Tuning a nanobody against a DUF2442 protein

The target is a DUF2442 domain-containing protein from Phycisphaerae, possibly one domain of it: MKSSKRGQNTSDLEVTNISQHGFWLWLNGTEYFLPFARFPWFKDATIAEITDVELLHGHHLHWPRLDVDLSAEMLQDPTKYPLVSK

The starting binder is a nanobody of 115 residues: EVQLVESGGGLVQTGDSLRLSCAASGSGVMLGQPAWFRQAPGKQRELVARVKRSGEIDYADFAKVRFTISRDTAKQTVYLQMSSLRPEDTAVYYCAVNVGLYIYWGQGTQVTVSS

A model of the two together, with the target as the first chain:
Amino acid sequence: MKSSKRGQNTSDLEVTNISQHGFWLWLNGTEYFLPFARFPWFKDATIAEITDVELLHGHHLHWPRLDVDLSAEMLQDPTKYPLVSK
Amino acid sequence: EVQLVESGGGLVQTGDSLRLSCAASGSGVMLGQPAWFRQAPGKQRELVARVKRSGEIDYADFAKVRFTISRDTAKQTVYLQMSSLRPEDTAVYYCAVNVGLYIYWGQGTQVTVSS
């Protein structure tokens, strides 16, 4: 279920919560969960490293301090982009 | 379609060496950012080593002295040379590559180190 956008002057991209199991990413009105089991590059990252994320060209998620690059489309349709083997 | 296939795992004794290989099915795949991860029973998957975009290599603390990641882009293969193996190195080892904004994973290869 999508809700209205967060405040008029806030970013459309933000890490909103970090837990022992993964983190939540707000992207253009939808919140996505990135589990560490599927994205182990983030498992031992600092809060500063995980929250330092940018969206380039409307589709490229880049974490400059971790040197991780993901397509936003991968988060929106993970069945087309196998991210983790079992 | 990118496929990654690991090989070189097996049963070895404490102190032995092994070299793991991970071959990619497409051209240019290993020009990306290949990595090795491992998962021991009952534990989360953890980084062993990765090649960053700059070419700099990150090693986990446990791997810094005993393991070496390398790649041969002409063969589209990434390697993990493991030496001085210990029982705590027992795990399934996975290769992965971040290329073109996507992450591809291999099926994994089992390494078992007996005491």

The site centres on the target's strand from Asp67 to Ser71, with His60 on another strand and Pro40, Trp41 and Met74 in nearby helices. The nanobody's CDR2 meets the acidic Asp67 and Asp69, CDR3 lies along the strand, and framework residues Phe37 and Trp105 cover the target's Pro40 and Trp41. Numbering runs sequentially along each chain, without an antibody scheme.

Every structure and outcome here is a prediction, and none comes from measurement. Each mutant is compared with the working design, meaning the best sequence up to that point.

The first mutant is L101Y. The binder's Leu101, in CDR3, rests against the target's His60 and Ser71 and shares a backbone hydrogen bond with Ser71. The mutant is inferior by the score, and the model cannot place it reliably. A rigid ring with a polar tip may be a poor fit so close to the target's strand.

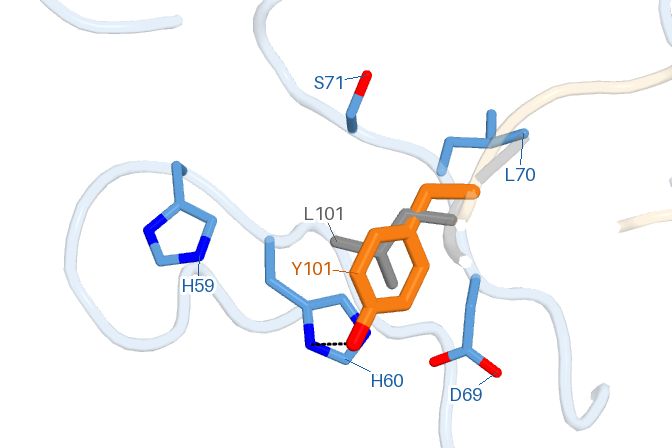
L101Y near the target's His59, His60 and Asp69 to Ser71, with the old side chain gray, the new one orange and target residues blue. Here and below, any dashes link polar atoms that lie close in one sampled model; a bond that most other predictions lack is treated as absent in the text.

L101R puts a long, charged side chain in place of the same leucine beside the target's His60 and Ser71. It is far less likely to bind, by the model. No dependable binding arrangement emerges, perhaps because arginine is hard to accommodate and costly to shield from water here.

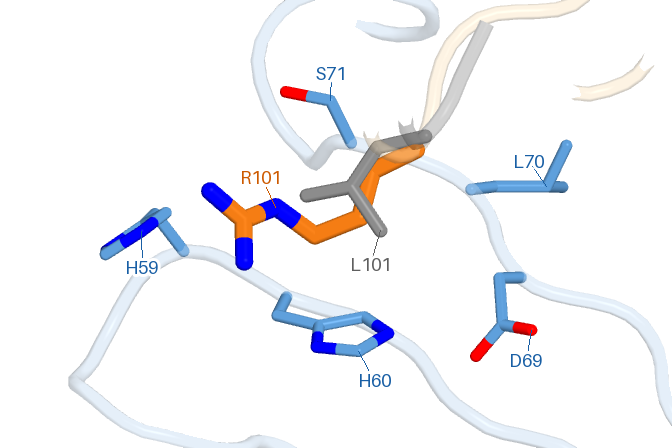
L101R beside the target's His59, His60, Asp69, Leu70 and Ser71.

R53L moves to CDR2, where the binder's Arg53 forms salt bridges with the target's Asp67 and Asp69. It also leans on Asp67 and hydrogen-bonds to it through its own backbone. The modelled interaction gets much weaker, and the docking becomes uncertain. Leucine cannot pair with carboxylates, so the acidic patch probably loses an important partner.

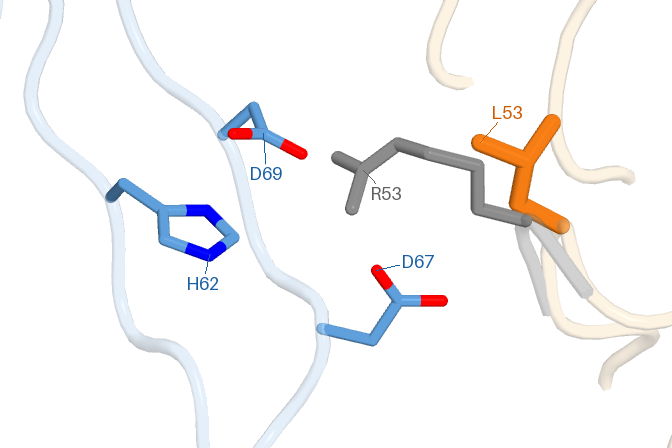
R53L with the target's His62, Asp67 and Asp69.

I103T replaces a CDR3 isoleucine that sits against the target's Trp41 and Leu70. The replacement is predicted to be deleterious, and no trustworthy complex results. Threonine keeps the branched shape but is shorter and carries a hydroxyl, which likely suits these hydrophobic neighbours less well.

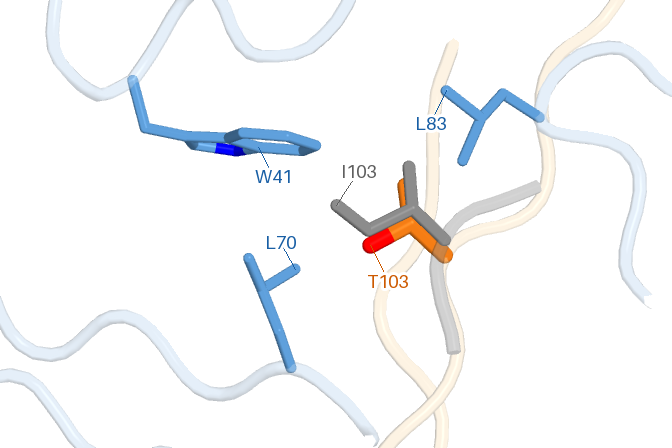
I103T among the target's Trp41, Leu70 and Leu83.

N98S+L101Q changes two CDR3 residues. The binder's Asn98 hydrogen-bonds to the backbone of the target's Asp69, while Leu101 contacts His60 and Ser71. The pair underperforms badly in silico and has no settled position on the target. Serine may be too short for the hydrogen bond, or glutamine too long and polar for its spot, but this mutant cannot separate the two.

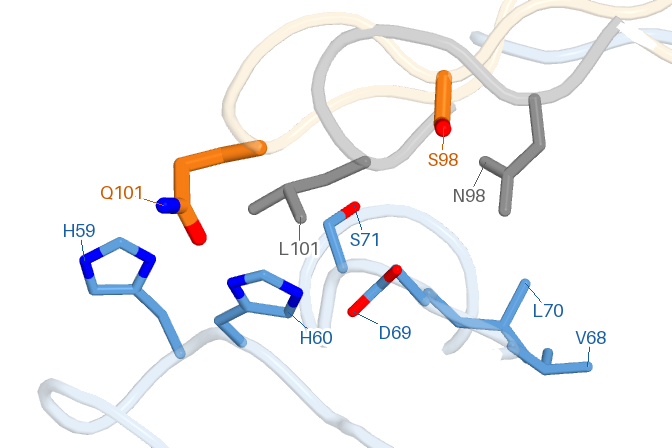
N98S+L101Q along the target's His59, His60 and Val68 to Ser71.

N98K alters only the asparagine that bonds to the target's Asp69 backbone. It is far inferior by the score, with no reliable geometry to inspect. A positive charge near an aspartate sounds attractive, but the original contact is with the main chain, and a compact amide probably meets it better than a long, flexible lysine.

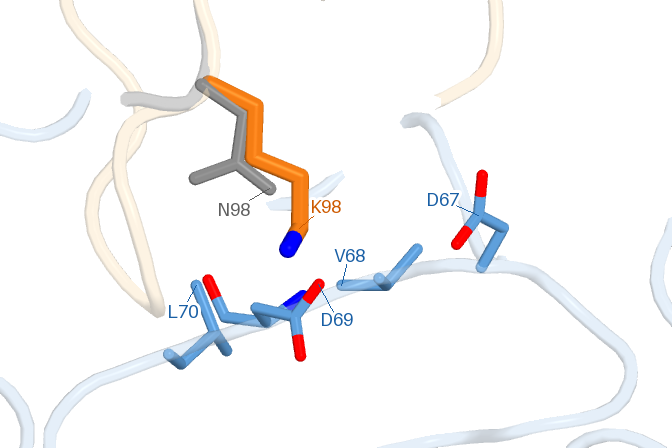
N98K laid onto the earlier design's pose, with the target's Asp67 to Leu70.

L101A trims the leucine next to the target's His60 and Ser71 to a methyl group. This mutant is more likely to bind, by the model, and becomes the working design. Ala101 keeps those contacts and the backbone hydrogen bond, and also touches the target's Asp69 and Leu70. The binder's Tyr102 gains a hydrogen bond to the target's Glu73. A smaller side chain seems to let the loop settle closer to the strand.

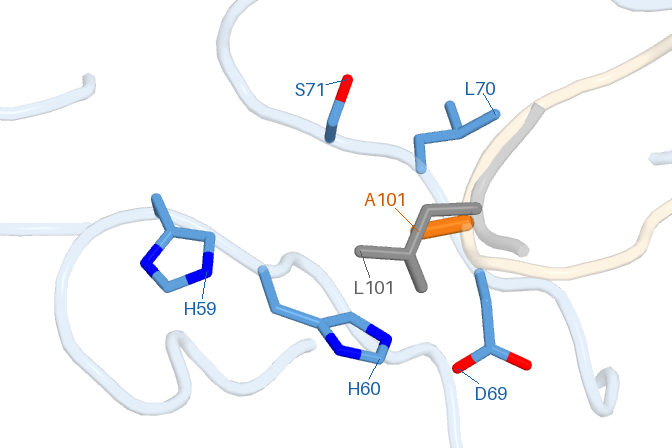
L101A next to the target's His59, His60, Asp69, Leu70 and Ser71.

A101N gives an amide to that alanine, which lies against the target's His60 and Asp69 to Ser71. The replacement is predicted to be strongly deleterious. Asn101 keeps the backbone bond to Ser71 and adds a hydrogen bond to His60, but loses contact with Asp69. The contacts alone hardly explain so large a drop, though the new bond may not repay the cost of fitting a larger, polar group into a tight space.

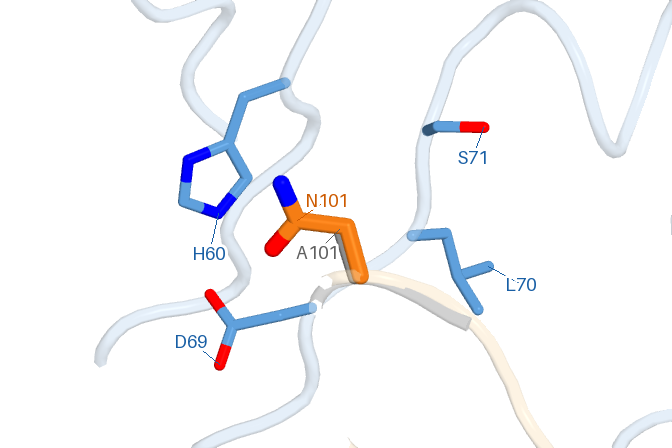
A101N with the target's His60, Asp69, Leu70 and Ser71.

K52L changes a CDR2 lysine that lies against the target's Asp67 without forming a salt bridge. The modelled interaction gets stronger, and the replacement joins L101A in the working design. Leu52 touches the same aspartate, so its contacts offer no clear explanation. Possibly the position needs only a hydrocarbon surface, which leucine supplies without an unpaired charge.

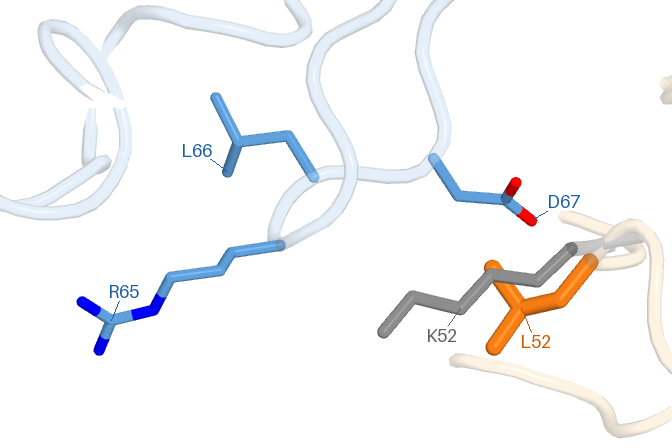
K52L near the target's Arg65, Leu66 and Asp67.

I103Y introduces an aromatic ring where the binder's Ile103 now meets the target's Phe39, Trp41 and Leu70. It underperforms by a wide margin in silico, and its placement is unreliable. Together with the threonine result, this suggests a hydrophobic hollow that fits isoleucine and takes poorly to a different size or a hydroxyl.

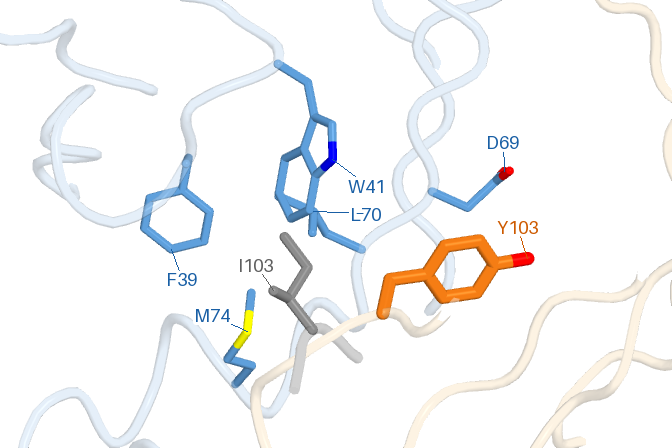
I103Y amid the target's Phe39, Trp41, Asp69, Leu70 and Met74.

R50M replaces the binder's Arg50 in CDR2, which at this stage touches the target's Trp41 and hydrogen-bonds to the backbone of Leu66 and Asp67. The mutant is much less likely to bind, by the model, which finds no convincing complex. Methionine has much of arginine's reach but cannot donate hydrogen bonds from its side chain, a plausible source of the loss.

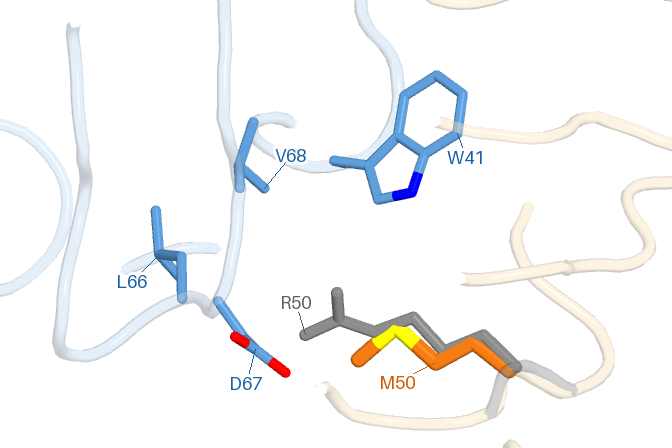
R50M laid onto the earlier design's pose, with the target's Trp41 and Leu66 to Val68.

R50P swaps the same arginine, with its links to the target's Trp41, Leu66 and Asp67, for proline. It is far inferior by the score and cannot be docked with confidence. Proline offers no hydrogen-bond donor and may also distort the nanobody's own strand.

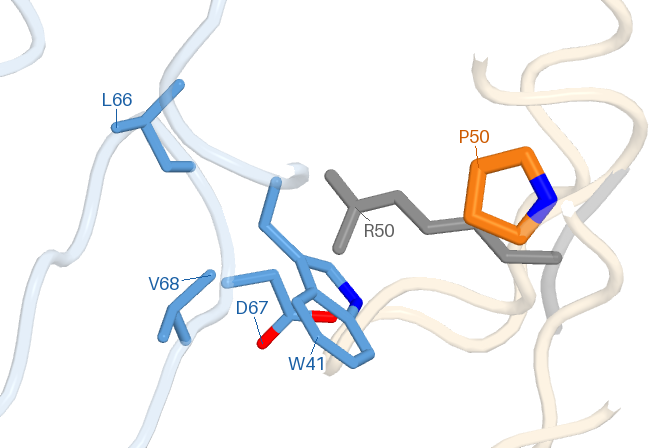
R50P superposed on the earlier design's pose, beside the target's Trp41 and Leu66 to Val68.

R50W+I103V changes two binder residues that touch the target's Trp41: the arginine bonded to the Leu66 and Asp67 backbone, and the isoleucine that also meets Phe39 and Leu70. The modelled interaction gets far weaker, leaving no well-defined arrangement. Tryptophan is unlikely to reproduce arginine's bonds and valine may underfill the hollow, so either or both could be responsible.

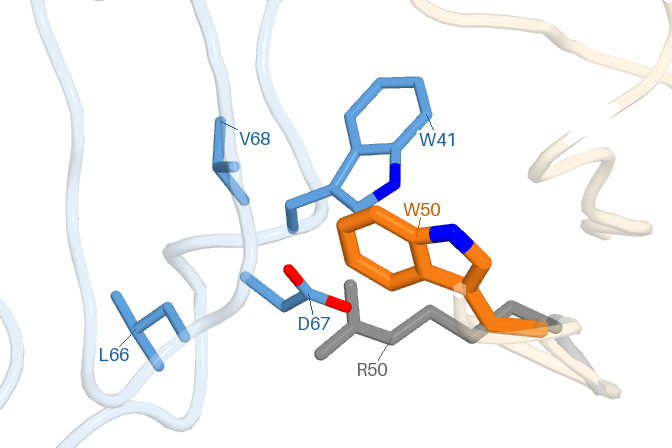
R50W set on the earlier design's pose, with the target's Trp41 and Leu66 to Val68.

Y102R replaces the CDR3 tyrosine, which in the working design lies against the target's Ser71 and Met74. This is predicted to be highly deleterious, and the position on the target becomes doubtful. Although the target's Glu73 offers an opposite charge nearby, arginine probably cannot match the ring's broad contact with methionine.

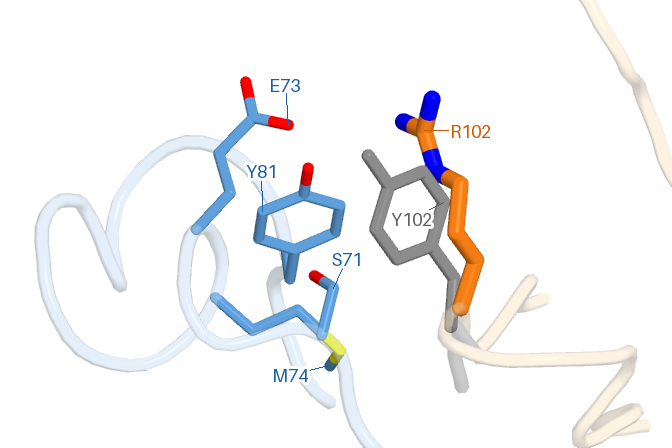
Y102R near the target's Ser71, Glu73, Met74 and Tyr81.

P34F+E56K changes the binder's Pro34 in CDR1 and Glu56 in CDR2, neither of which has a consistent contact with the target. The mutant outperforms the working design in silico, and both replacements are kept. The new residues make no lasting contact either, but their surroundings shift. The binder's Gln33 gains hydrogen bonds to the target's Trp41 and to the backbone of Leu66 and Asp67, while Arg50 gives up its Trp41 contact and its bond to Asp67. Removing proline might reposition Gln33, and lysine might complement the acidic site from a distance, but neither replacement is tested alone.

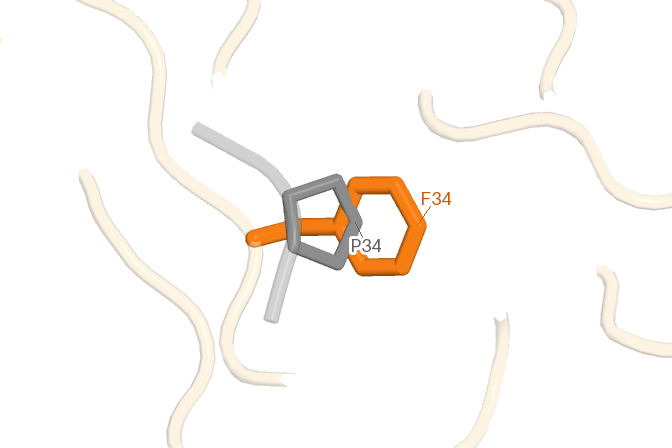
P34F, with no target residue close enough to be drawn.

R50L+L52K replaces the binder's Arg50, now bonded only to the target's Leu66 backbone, and restores lysine where Leu52 touches Asp67. The mutant is inferior by the score. Leu50 only grazes the target's Trp41, while Lys52 contacts Asp67 and hydrogen-bonds to the backbone of Arg65. The complex therefore holds a defined shape without Arg50. Losing the arginine's bond and undoing K52L could both contribute to the decline.

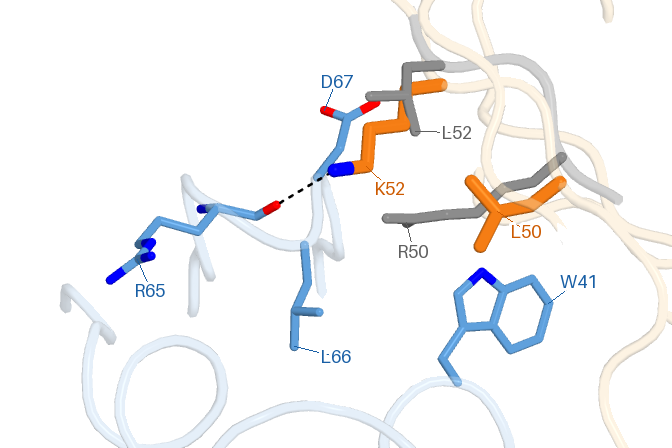
R50L+L52K with the target's Trp41, Arg65, Leu66 and Asp67.

The best design overall carries P34F+K52L+E56K+L101A. It is far superior to the start by the score, and its interface is predicted with confidence.

Its sequence is: EVQLVESGGGLVQTGDSLRLSCAASGSGVMLGQFAWFRQAPGKQRELVARVLRSGKIDYADFAKVRFTISRDTAKQTVYLQMSSLRPEDTAVYYCAVNVGAYIYWGQGTQVTVSS

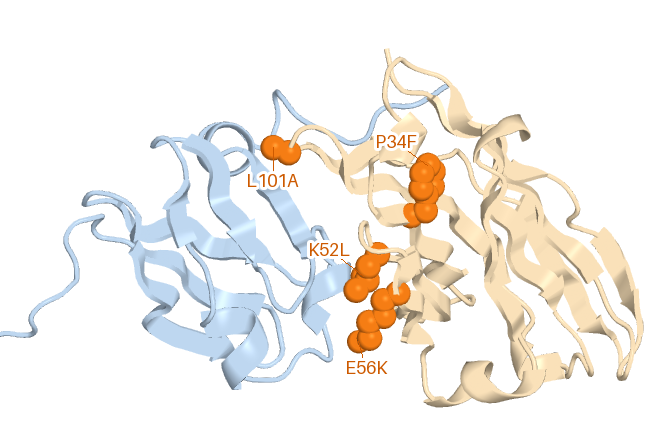
The final complex, with the target pale blue, the binder pale orange and the side chains that differ from the start as orange spheres.

The predictions favor a binder that follows the target's strand closely and meets its backbone with hydrogen bonds. Arg50 serves the target's Leu66, Asn98 serves Asp69, and the main chain at position 101 pairs with Ser71. Arg53 supplies the positive charge for the target's Asp67 and Asp69, while neighbouring position 52 does better with leucine than lysine. Binder position 101 favors a small, nonpolar side chain, with alanine the best of those tried.

Beside the strand, the predictions favor well-fitted hydrophobic contact: Ile103 against the target's Phe39, Trp41 and Leu70, and the ring of Tyr102 against Ser71, Met74 and Tyr81, with a hydrogen bond to Glu73. The binder's Phe37 and Trp105 cover the target's Pro40 and Trp41, and Gln33 bonds to both Trp41 and the strand, though none of these three is varied. Phe34 and Lys56 are favored as a pair, apparently through indirect effects.

The changes to avoid, by the model, are hydrophobic replacements for Arg50 or Arg53, bulky or polar groups at 101, and threonine or tyrosine at 103. Positive charge at 98, 101 or 102 is also disfavored, even with acidic target residues close by.